Biochemist: The site on this anti-sigma factor antagonist from Bacilli mixes exposed hydrophobic side chains with charged ones. How does a nanobody cover the greasy surface while satisfying the charges beside it?

The target is: MDMVVNFKKDGTKLYGYVEGEIDTFTASGLREELEAVKITEGMEIKLDLSKVNYMDSTGLGILVAFYKRALREEGKVKIVGLSKRLQRLFEITGLSELMDIETDKKVELSNEGI

The starting nanobody is: EVQLVESGGGLVQPGGSLRLSCAASGFTFSDYVMSWVRQAPGKGLEWVAVISKDGSLSDYVDSVKGRFTISRDNAKKSLYLQMNSLRAEDTAVYYCARLSLTLDGYHPDGFDVRGQGTLVTVSS

Modelled complex:
């Protein structure tokens, strides 16, 4: 299964669309594309993973590395479009607490434990 | 020092069961997401299962879903993998792994610590 990534820049916003499987065979391509992104202060980056149907530890590591670089360069990265399965993986690994993910609103707004 | 020691591997016939154990020492076990990974002969590492810090959430690679169960006992600093309905393709060295997905802990395969492994051979 191939992996494709495309970027669309709109001013200070960058939209990344990732499709396919992120594994040992495709990981180097994803890493190269993300490393080529020039991050500037205040840049807002959305990574849309809605067409990613599989991700292993290699893929997770690449995303973490990119997120870390964005923080160092004072950009913002938001992960959007996670499948139900990937949302669960991000919850289990703790990445939902580490990364800005659009669906992680419940933890901050829960009144049920008060 | 940090140690993870796997046990419970062995030779089993197709359809059989094994229970793997992992004893952890040298770190605060309950602070880490834990995983079982495996390496089949001539292949790279594959995540088999992952479990949250408190054990309340888990997930599996599709090929083992419904057959394998990951669990942990934080009081005993132990991680487990119950493997049922074993198949020949499950033959591998199984590793207990501590997940290092922090901003400072990037690792190419997503771990910073794993044990020496325990061999599971499924063969008639």
């Amino acid at each position: 299964m191939d992996m494709v990534v495309n970027f669309k820049k709109d001013g200070t916003k960058l939209y990344g669309y990732v499709e396919g499987e992120i594994d040992t065979f495709t990981a180097s391509g994803l890493r190269e594309e993300l490393e080529a992104v020039k991050i500037t202060e205040g840049m807002e980056i959305k990574l849309d993973l809605s067409k990613v149907n599989y991700m292993d530890s290699t893929g997770l590591g690449i995303l973490v590395a990119f997120y870390k670089r964005a923080l160092r360069e004072e950009g913002k990265v938001k992960i959007v479009g996670l499948s139900k399965r990937l949302q669960r993986l991000f919850e289990i690994t703790g990445l939902s607490e580490l990364m800005d993910i659009e669906t992680d609103k419940k933890v901050e707004l829960s009144n049920e434990g008060i | 020092e940090v140690q993870l020691v796997e046990s419970g591997g062995g030779l089993v016939q197709p359809g059989g069961s094994l229970r793997l154990s992992c004893a952890a020492s040298g770190f605060t076990f309950s602070d880490y997401v834990m995983s079982w990974v495996r390496q089949a002969p001539g292949k790279g590492l594959e995540w088999v299962a992952v479990i949250s810090k408190d054990g309340s959430l888990s997930d599996y690679v599709d090929s083992v879903k419904g057959r394998f169960t990951i669990s942990r006992d934080n009081a005993k600093k132990s991680l487990y993998l119950q493997m049922n309905s074993l198949r020949a393709e499950d033959t591998a060295v199984y590793y207990c792994a501590r997940l290092s997905l922090t901003l400072d802990g990037y690792h190419p395969d997503g771990f910073d610590v794993r044990g020496q492994g325990t061999l599971v051979t499924v063969s008639s």

Structural biologist: The structures and binding effects here are computed, so take them as plausible estimates rather than measurements. Numbering is sequential along each chain, without an antibody scheme. Initially, the binder's CDR2 loop lies against target R88, E91 and I92, while CDR3 follows the helix from target S57 to K68.

Biochemist: The first step swaps binder residues V50F, D59W, D104Q and D109L. V50 rests on target I92, D59 grazes the target, D104 is free, and D109 makes a backbone hydrogen bond with target S57.

Structural biologist: It is predicted to bind worse. No reliable pose emerges, though two new aromatics may crowd CDR2.

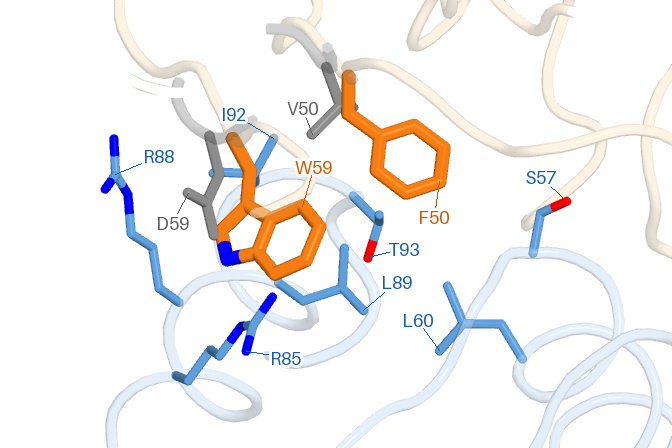
D59W and V50F near target R85, R88 and I92, with old side chains gray, new ones orange and target residues blue. Only one of the repeated predictions is pictured each time, with dashes for its possible hydrogen bonds; a bond that most other predictions lack is treated as absent in the text.

Biochemist: What about L57E, S58A and L99D? In CDR2, L57 covers target E91 and I92, and S58 has a backbone bond with target R88. CDR3's L99 meets target T93.

Structural biologist: That ranks lower than the start, with no trustworthy placement. Acids probably make poor substitutes for these packed leucines, especially beside target E91.

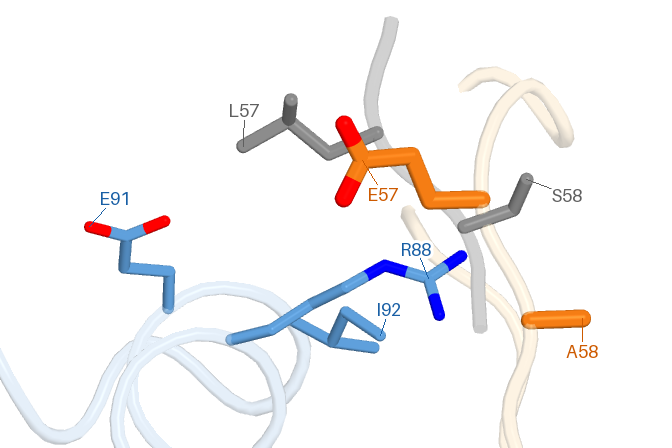
L57E and S58A beside target R88, E91 and I92.

Biochemist: Next come S52K, S58A, S100N and Y106F. S52 brushes target I92, S58 bonds with target R88, S100 has no steady partner, and Y106 lies on target G61 and A65.

Structural biologist: Predicted binding is far stronger, and all four swaps enter the baseline, our running best. K52 forms a salt bridge with target E91 and packs against I92, plausibly suiting lysine's charged tip and hydrocarbon stem. A58 keeps the backbone bond, while N100 and F106 lack steady contacts. No swap is isolated, so the credit is uncertain.

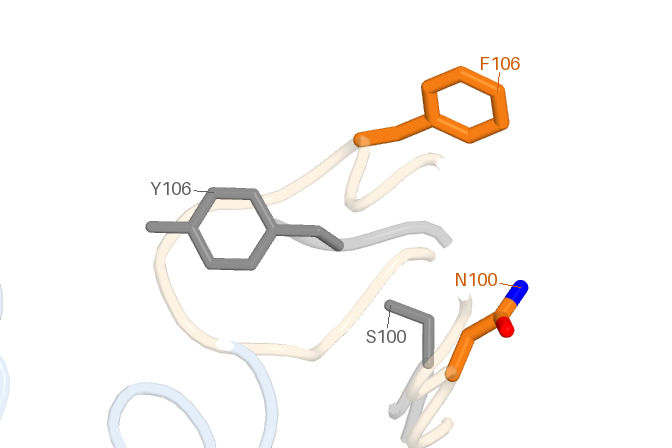
Y106F and S100N, with the old binder laid onto the new pose.

Biochemist: Now K52F, L101S and D109Q? K52 pairs with target E91, L101 touches target L60 and L95, and D109 bonds with target S57.

Structural biologist: This comes out far behind, without a dependable pose. Removing both a salt bridge and hydrophobic packing is a likely cause.

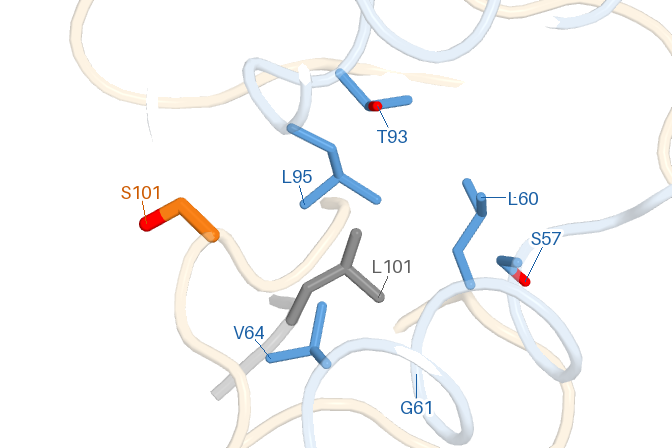
L101S overlaid on the earlier pose, near target L60, V64 and L95.

Biochemist: And S56K, G105N and D109N? Of these, only D109 has a steady partner, target S57.

Structural biologist: Predicted affinity is lower. N109 merely skims target S57 and T58, and the other two stay unengaged. The lost hydrogen bond may contribute.

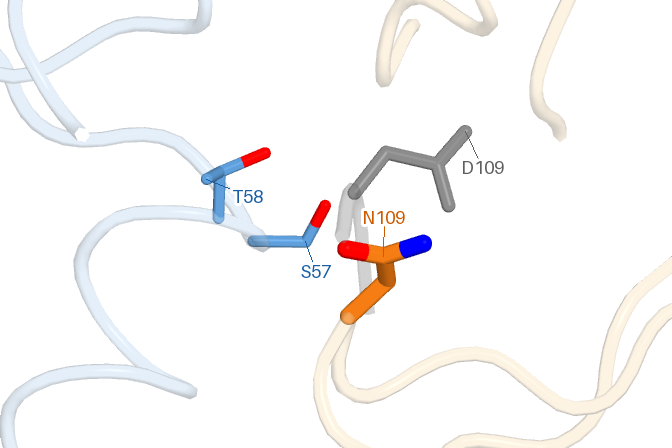
D109N beside target S57 and T58.

Biochemist: Take I51Y, L103Y and P108S. L103 leans on target K68, while I51 and P108 just reach target I92 and T58, respectively.

Structural biologist: It ranks much lower. The complex is too uncertain for contacts to explain why.

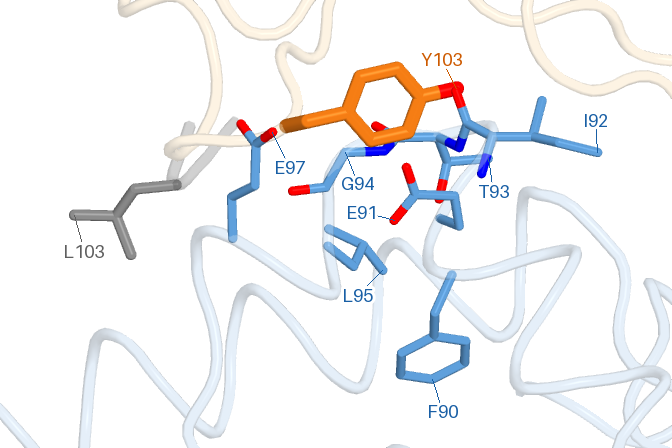
L103Y overlaid on the earlier pose, with target residues including E91, T93 and L95.

Biochemist: How about I51N, D59I, D109E and G110N? In this baseline D59 forms a salt bridge with target R85. D109 bonds with target S57, and I51 and G110 make only glancing contact.

Structural biologist: Predicted binding is far weaker, with no convincing pose. Isoleucine cannot pair with arginine's charge, which may be part of the cost.

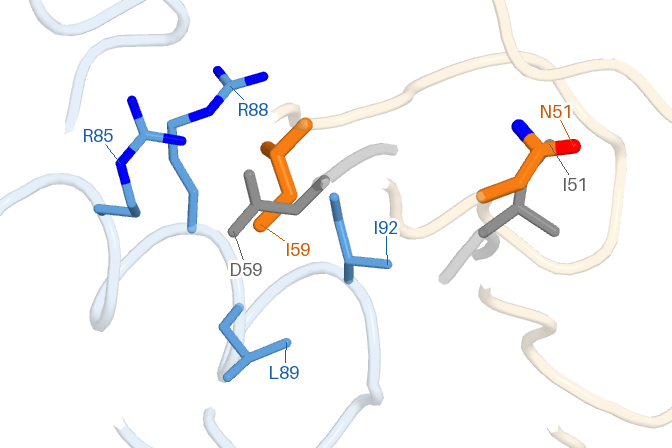
D59I and I51N near target R85, R88, L89 and I92.

Biochemist: Then V33H, V50W and A58E? CDR1's V33 sits on target T93, V50 on target I92, and A58 bonds with target R88.

Structural biologist: The variant is predicted to bind much worse. Its placement is unresolved, but large rings may not fit where the valines sit.

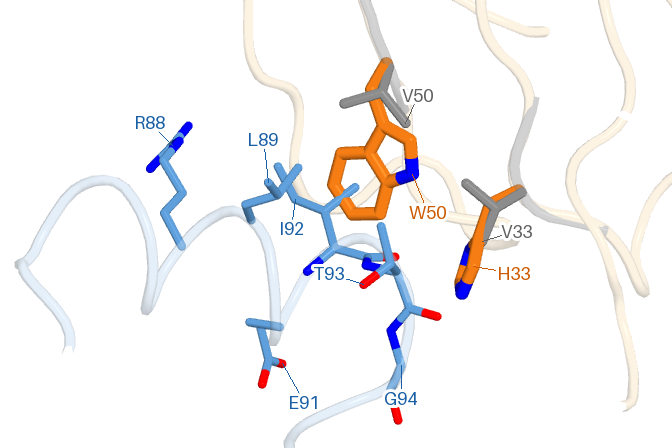
V50W and V33H overlaid on the earlier pose, near target I92 and T93.

Biochemist: What of D104E, G105N and D109N, all in CDR3? D104 and G105 have no steady partners, and D109 bonds with target S57.

Structural biologist: This comes out ahead in the prediction and becomes the baseline. N109 keeps the backbone bond, while E104 and N105 remain unengaged. Both asparagines also appear in the lower-ranked step with S56K, so the difference seems to lie in adding D104E or omitting S56K. The contacts don't explain the gain.

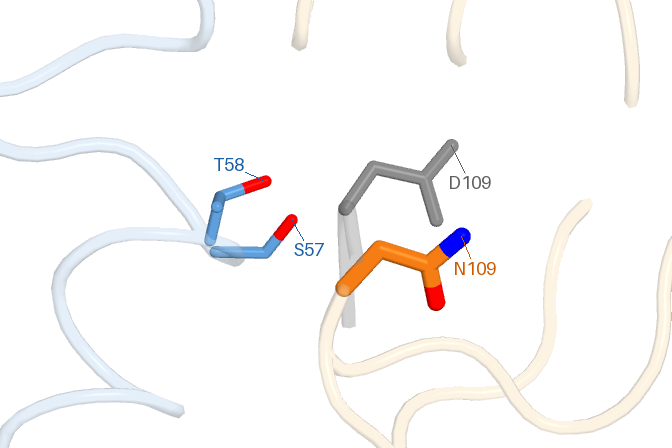
D109N with target S57 and T58.

Biochemist: Consider I51F, A58L and D59I in CDR2. I51 grazes target I92, A58 bonds with target R88, and D59 pairs with target R85.

Structural biologist: Predicted affinity is much lower, and no pose is reliable. Suspicion again falls on losing the acid, though added bulk could also matter.

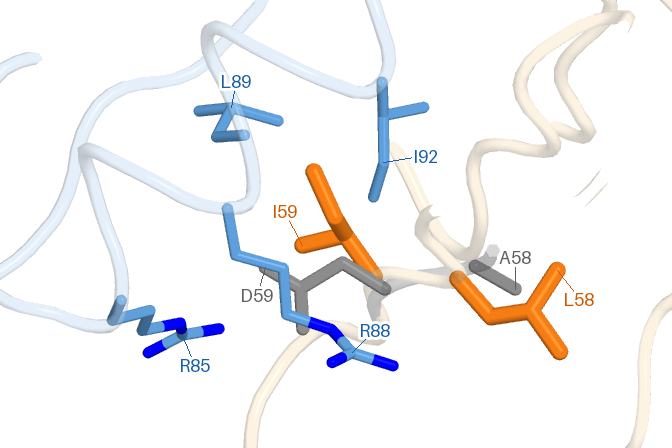
D59I and A58L overlaid on the earlier pose, near target R85 and R88.

Biochemist: Next are V33L, L57V, A58R and L103R. V33 touches target T93, L57 spans target R88, E91 and I92, and A58 bonds with that arginine. L103 contacts target K68 and L98, with a backbone bond to the lysine.

Structural biologist: That falls far behind in the prediction, with no clear placement. The new arginines might be repelled by target R88 and K68.

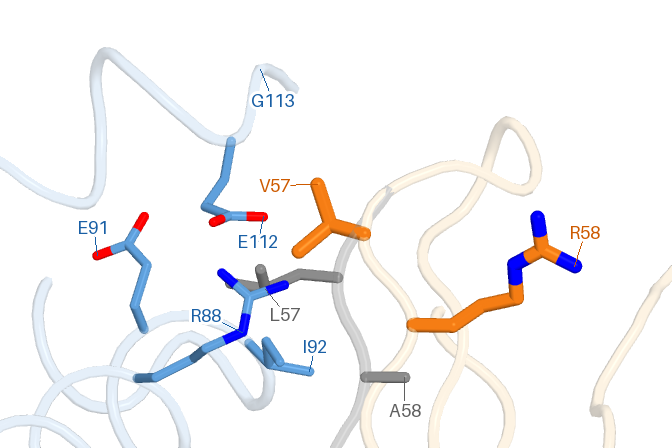
L57V and A58R near target R88, E91 and I92.

Biochemist: And D59E, L103W and G110Q? D59 pairs with target R85, L103 lies against target K68 and L98, and G110 skims target S57.

Structural biologist: It ranks far lower. Yet E59 bridges target R85 and R88, and W103 adds target Y67, L71 and M99. Meanwhile, binder V33 and L99 leave target T93, and L101 trades target L60 for T93. Gains at the edges may come at the expense of central packing.

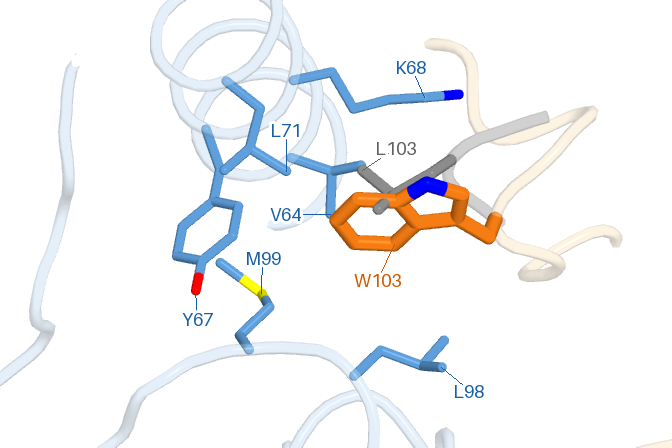
L103W among target Y67, K68, L71, L98 and M99.

Biochemist: What about V33P, A58S, L103Y and P108A? The first three positions meet target T93, R88 and K68, respectively, and P108 brushes target T58 and G61.

Structural biologist: Predicted binding is weaker. P33 and S58 preserve their contacts and A108 stays marginal, but Y103 hardly reaches target K68, and framework W47 loses target L60. Those losses may account for it.

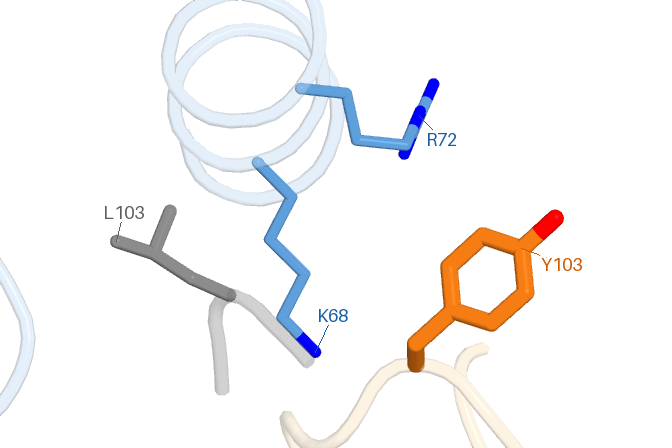
L103Y near target K68 and R72, with the old binder laid onto the new pose.

Biochemist: Now L101V, L103V, N109M and F111D. L101 covers target L60 and L95, L103 meets target K68 and L98, and N109 and F111 engage target S57.

Structural biologist: This is predicted to bind far worse. V101 shifts to target T93, the backbone bonds at binder positions 103 and 109 vanish, and D111 has no steady partner. Binder W47 and L99 lose packing too, suggesting widespread loosening.

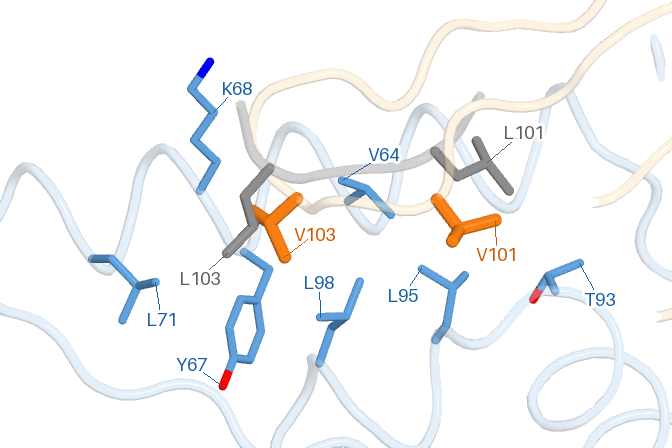
L101V and L103V near target K68, T93, L95 and L98.

Biochemist: How do V33S, L99I and L103D fare? V33 and L99 share target T93, while L103 rests on target K68 and L98.

Structural biologist: They rank much lower. S33 hydrogen-bonds to target I92's backbone and I99 retains target T93, but D103 only grazes target K68. Opposite charge apparently doesn't replace leucine's packing there.

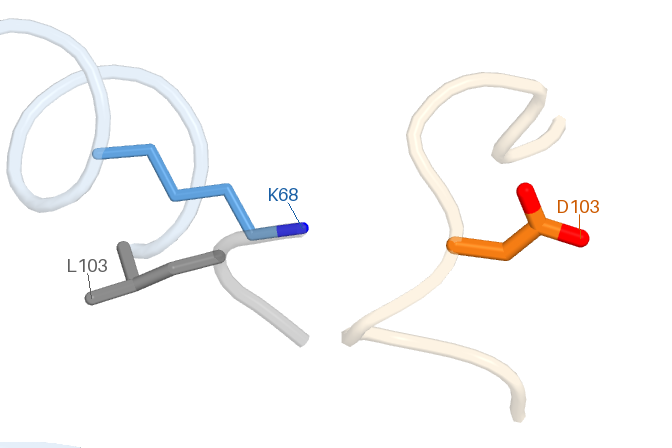
L103D beside target K68, with the old binder laid onto the new pose.

Biochemist: Then D59V, L101N and F106M? D59 pairs with target R85, L101 covers target L60 and L95, and in this baseline F106 lies on target G61, V64 and A65.

Structural biologist: Predicted affinity is far lower. V59 packs against target R85, R88, L89 and I92 without a salt bridge, N101 disengages, and M106 meets target V64 and L95. The new packing probably cannot repay the lost charge pair and leucine.

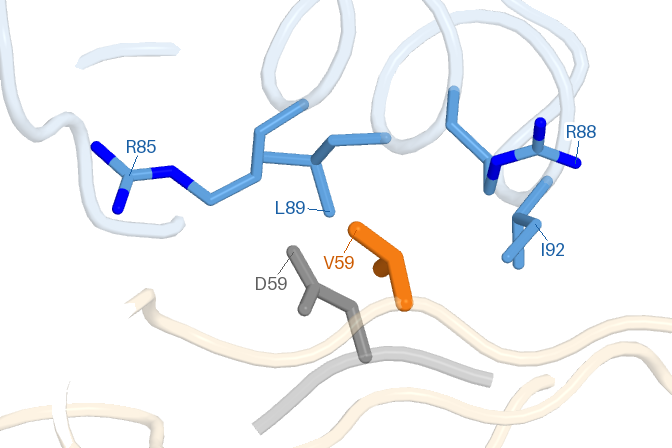
D59V among target R85, R88, L89 and I92.

Biochemist: Take I51F, L101Y and F111Y. I51 skims target I92, L101 touches target L60 and L95, and F111 rests on target S57.

Structural biologist: The prediction puts it far behind. Y101 keeps leucine's partners, adds target T93 and bonds to target S57's backbone. However, F51 and Y111 make only light contact, and L99 loses target T93. The larger ring at 101 may displace that leucine.

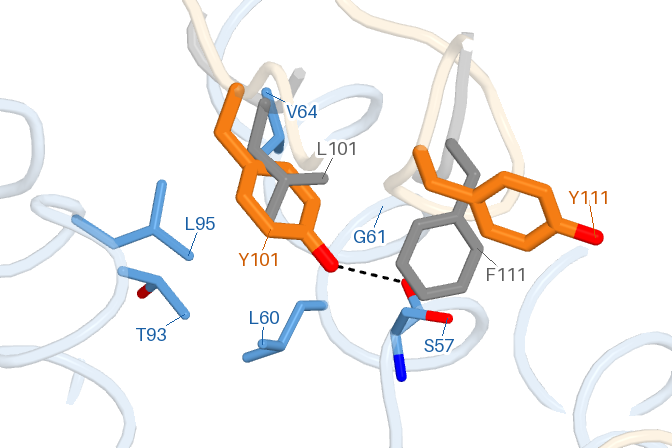
L101Y and F111Y near target S57, L60, T93 and L95.

Biochemist: What of V33Y, D59E and N109K? Their present partners are target T93, R85 and S57, respectively.

Structural biologist: Predicted binding is much weaker, with no dependable pose. All three side chains grow, so crowding is possible, but no contacts confirm it.

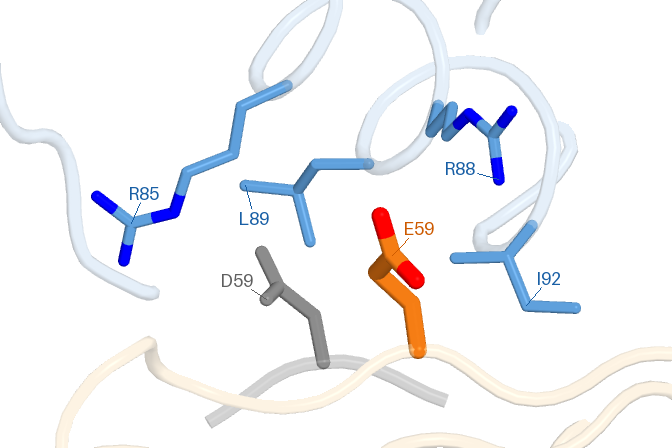
D59E near target R85, R88, L89 and I92.

Biochemist: And K52L, L99N and L103W? K52 engages target E91 and I92, L99 meets target T93, and L103 touches target K68 and L98.

Structural biologist: It ranks far lower and cannot be placed reliably. Losing the lysine's charge and making a packed position polar could both contribute.

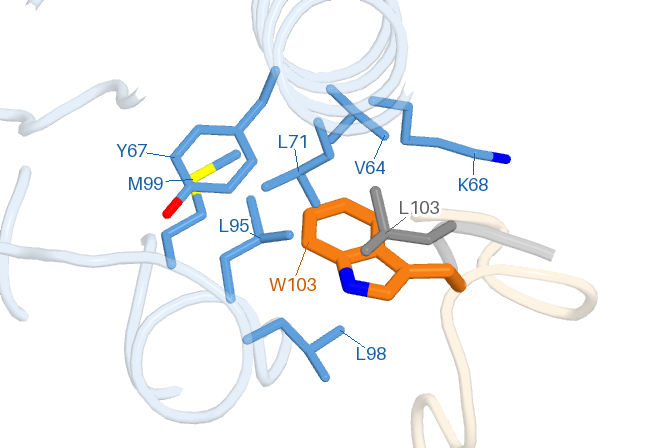
L103W near target Y67, K68, L71 and L98.

Biochemist: Which design is best overall?

Structural biologist: The baseline carrying S52K, S58A, S100N, D104E, G105N, Y106F and D109N. It is predicted to bind far better than the start, with moderate confidence in its interface.

Its sequence is: EVQLVESGGGLVQPGGSLRLSCAASGFTFSDYVMSWVRQAPGKGLEWVAVIKKDGSLADYVDSVKGRFTISRDNAKKSLYLQMNSLRAEDTAVYYCARLNLTLENFHPNGFDVRGQGTLVTVSS

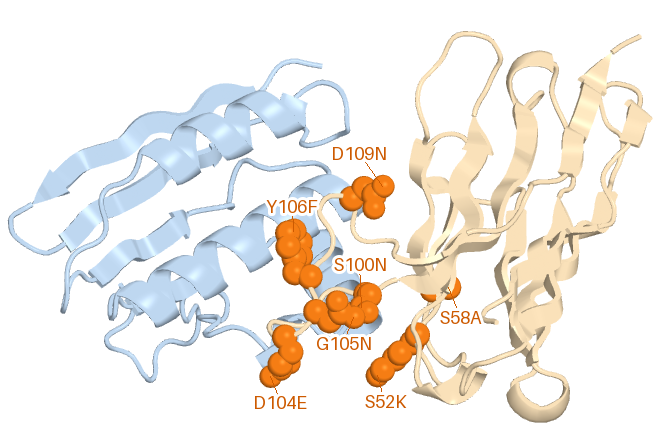
The whole final complex, with the target pale blue, the binder pale orange and side chains that differ from the start as orange spheres.

Biochemist: So what does this target want from a binder?

Structural biologist: The predictions favor modestly sized hydrophobic side chains at the center: binder V33 and L99 on target T93, V50 and L57 on target I92, and L101 on target L60 and L95. Binder L103 covers target K68 and L98, while the aromatic W47, F106 and F111 line the helix carrying target S57.

Around that, they favor matched charges, with binder K52 facing target E91, and binder D59 and D62 facing target R85. Backbone hydrogen bonds link binder positions 58, 60, 103 and 109 to the target.

Because the swaps come in groups, individual preferences remain inferences. Still, the predictions argue against making the packed leucines polar, removing those charge pairs, or putting large rings in place of the contacting valines and leucines, even when a ring gains contacts of its own.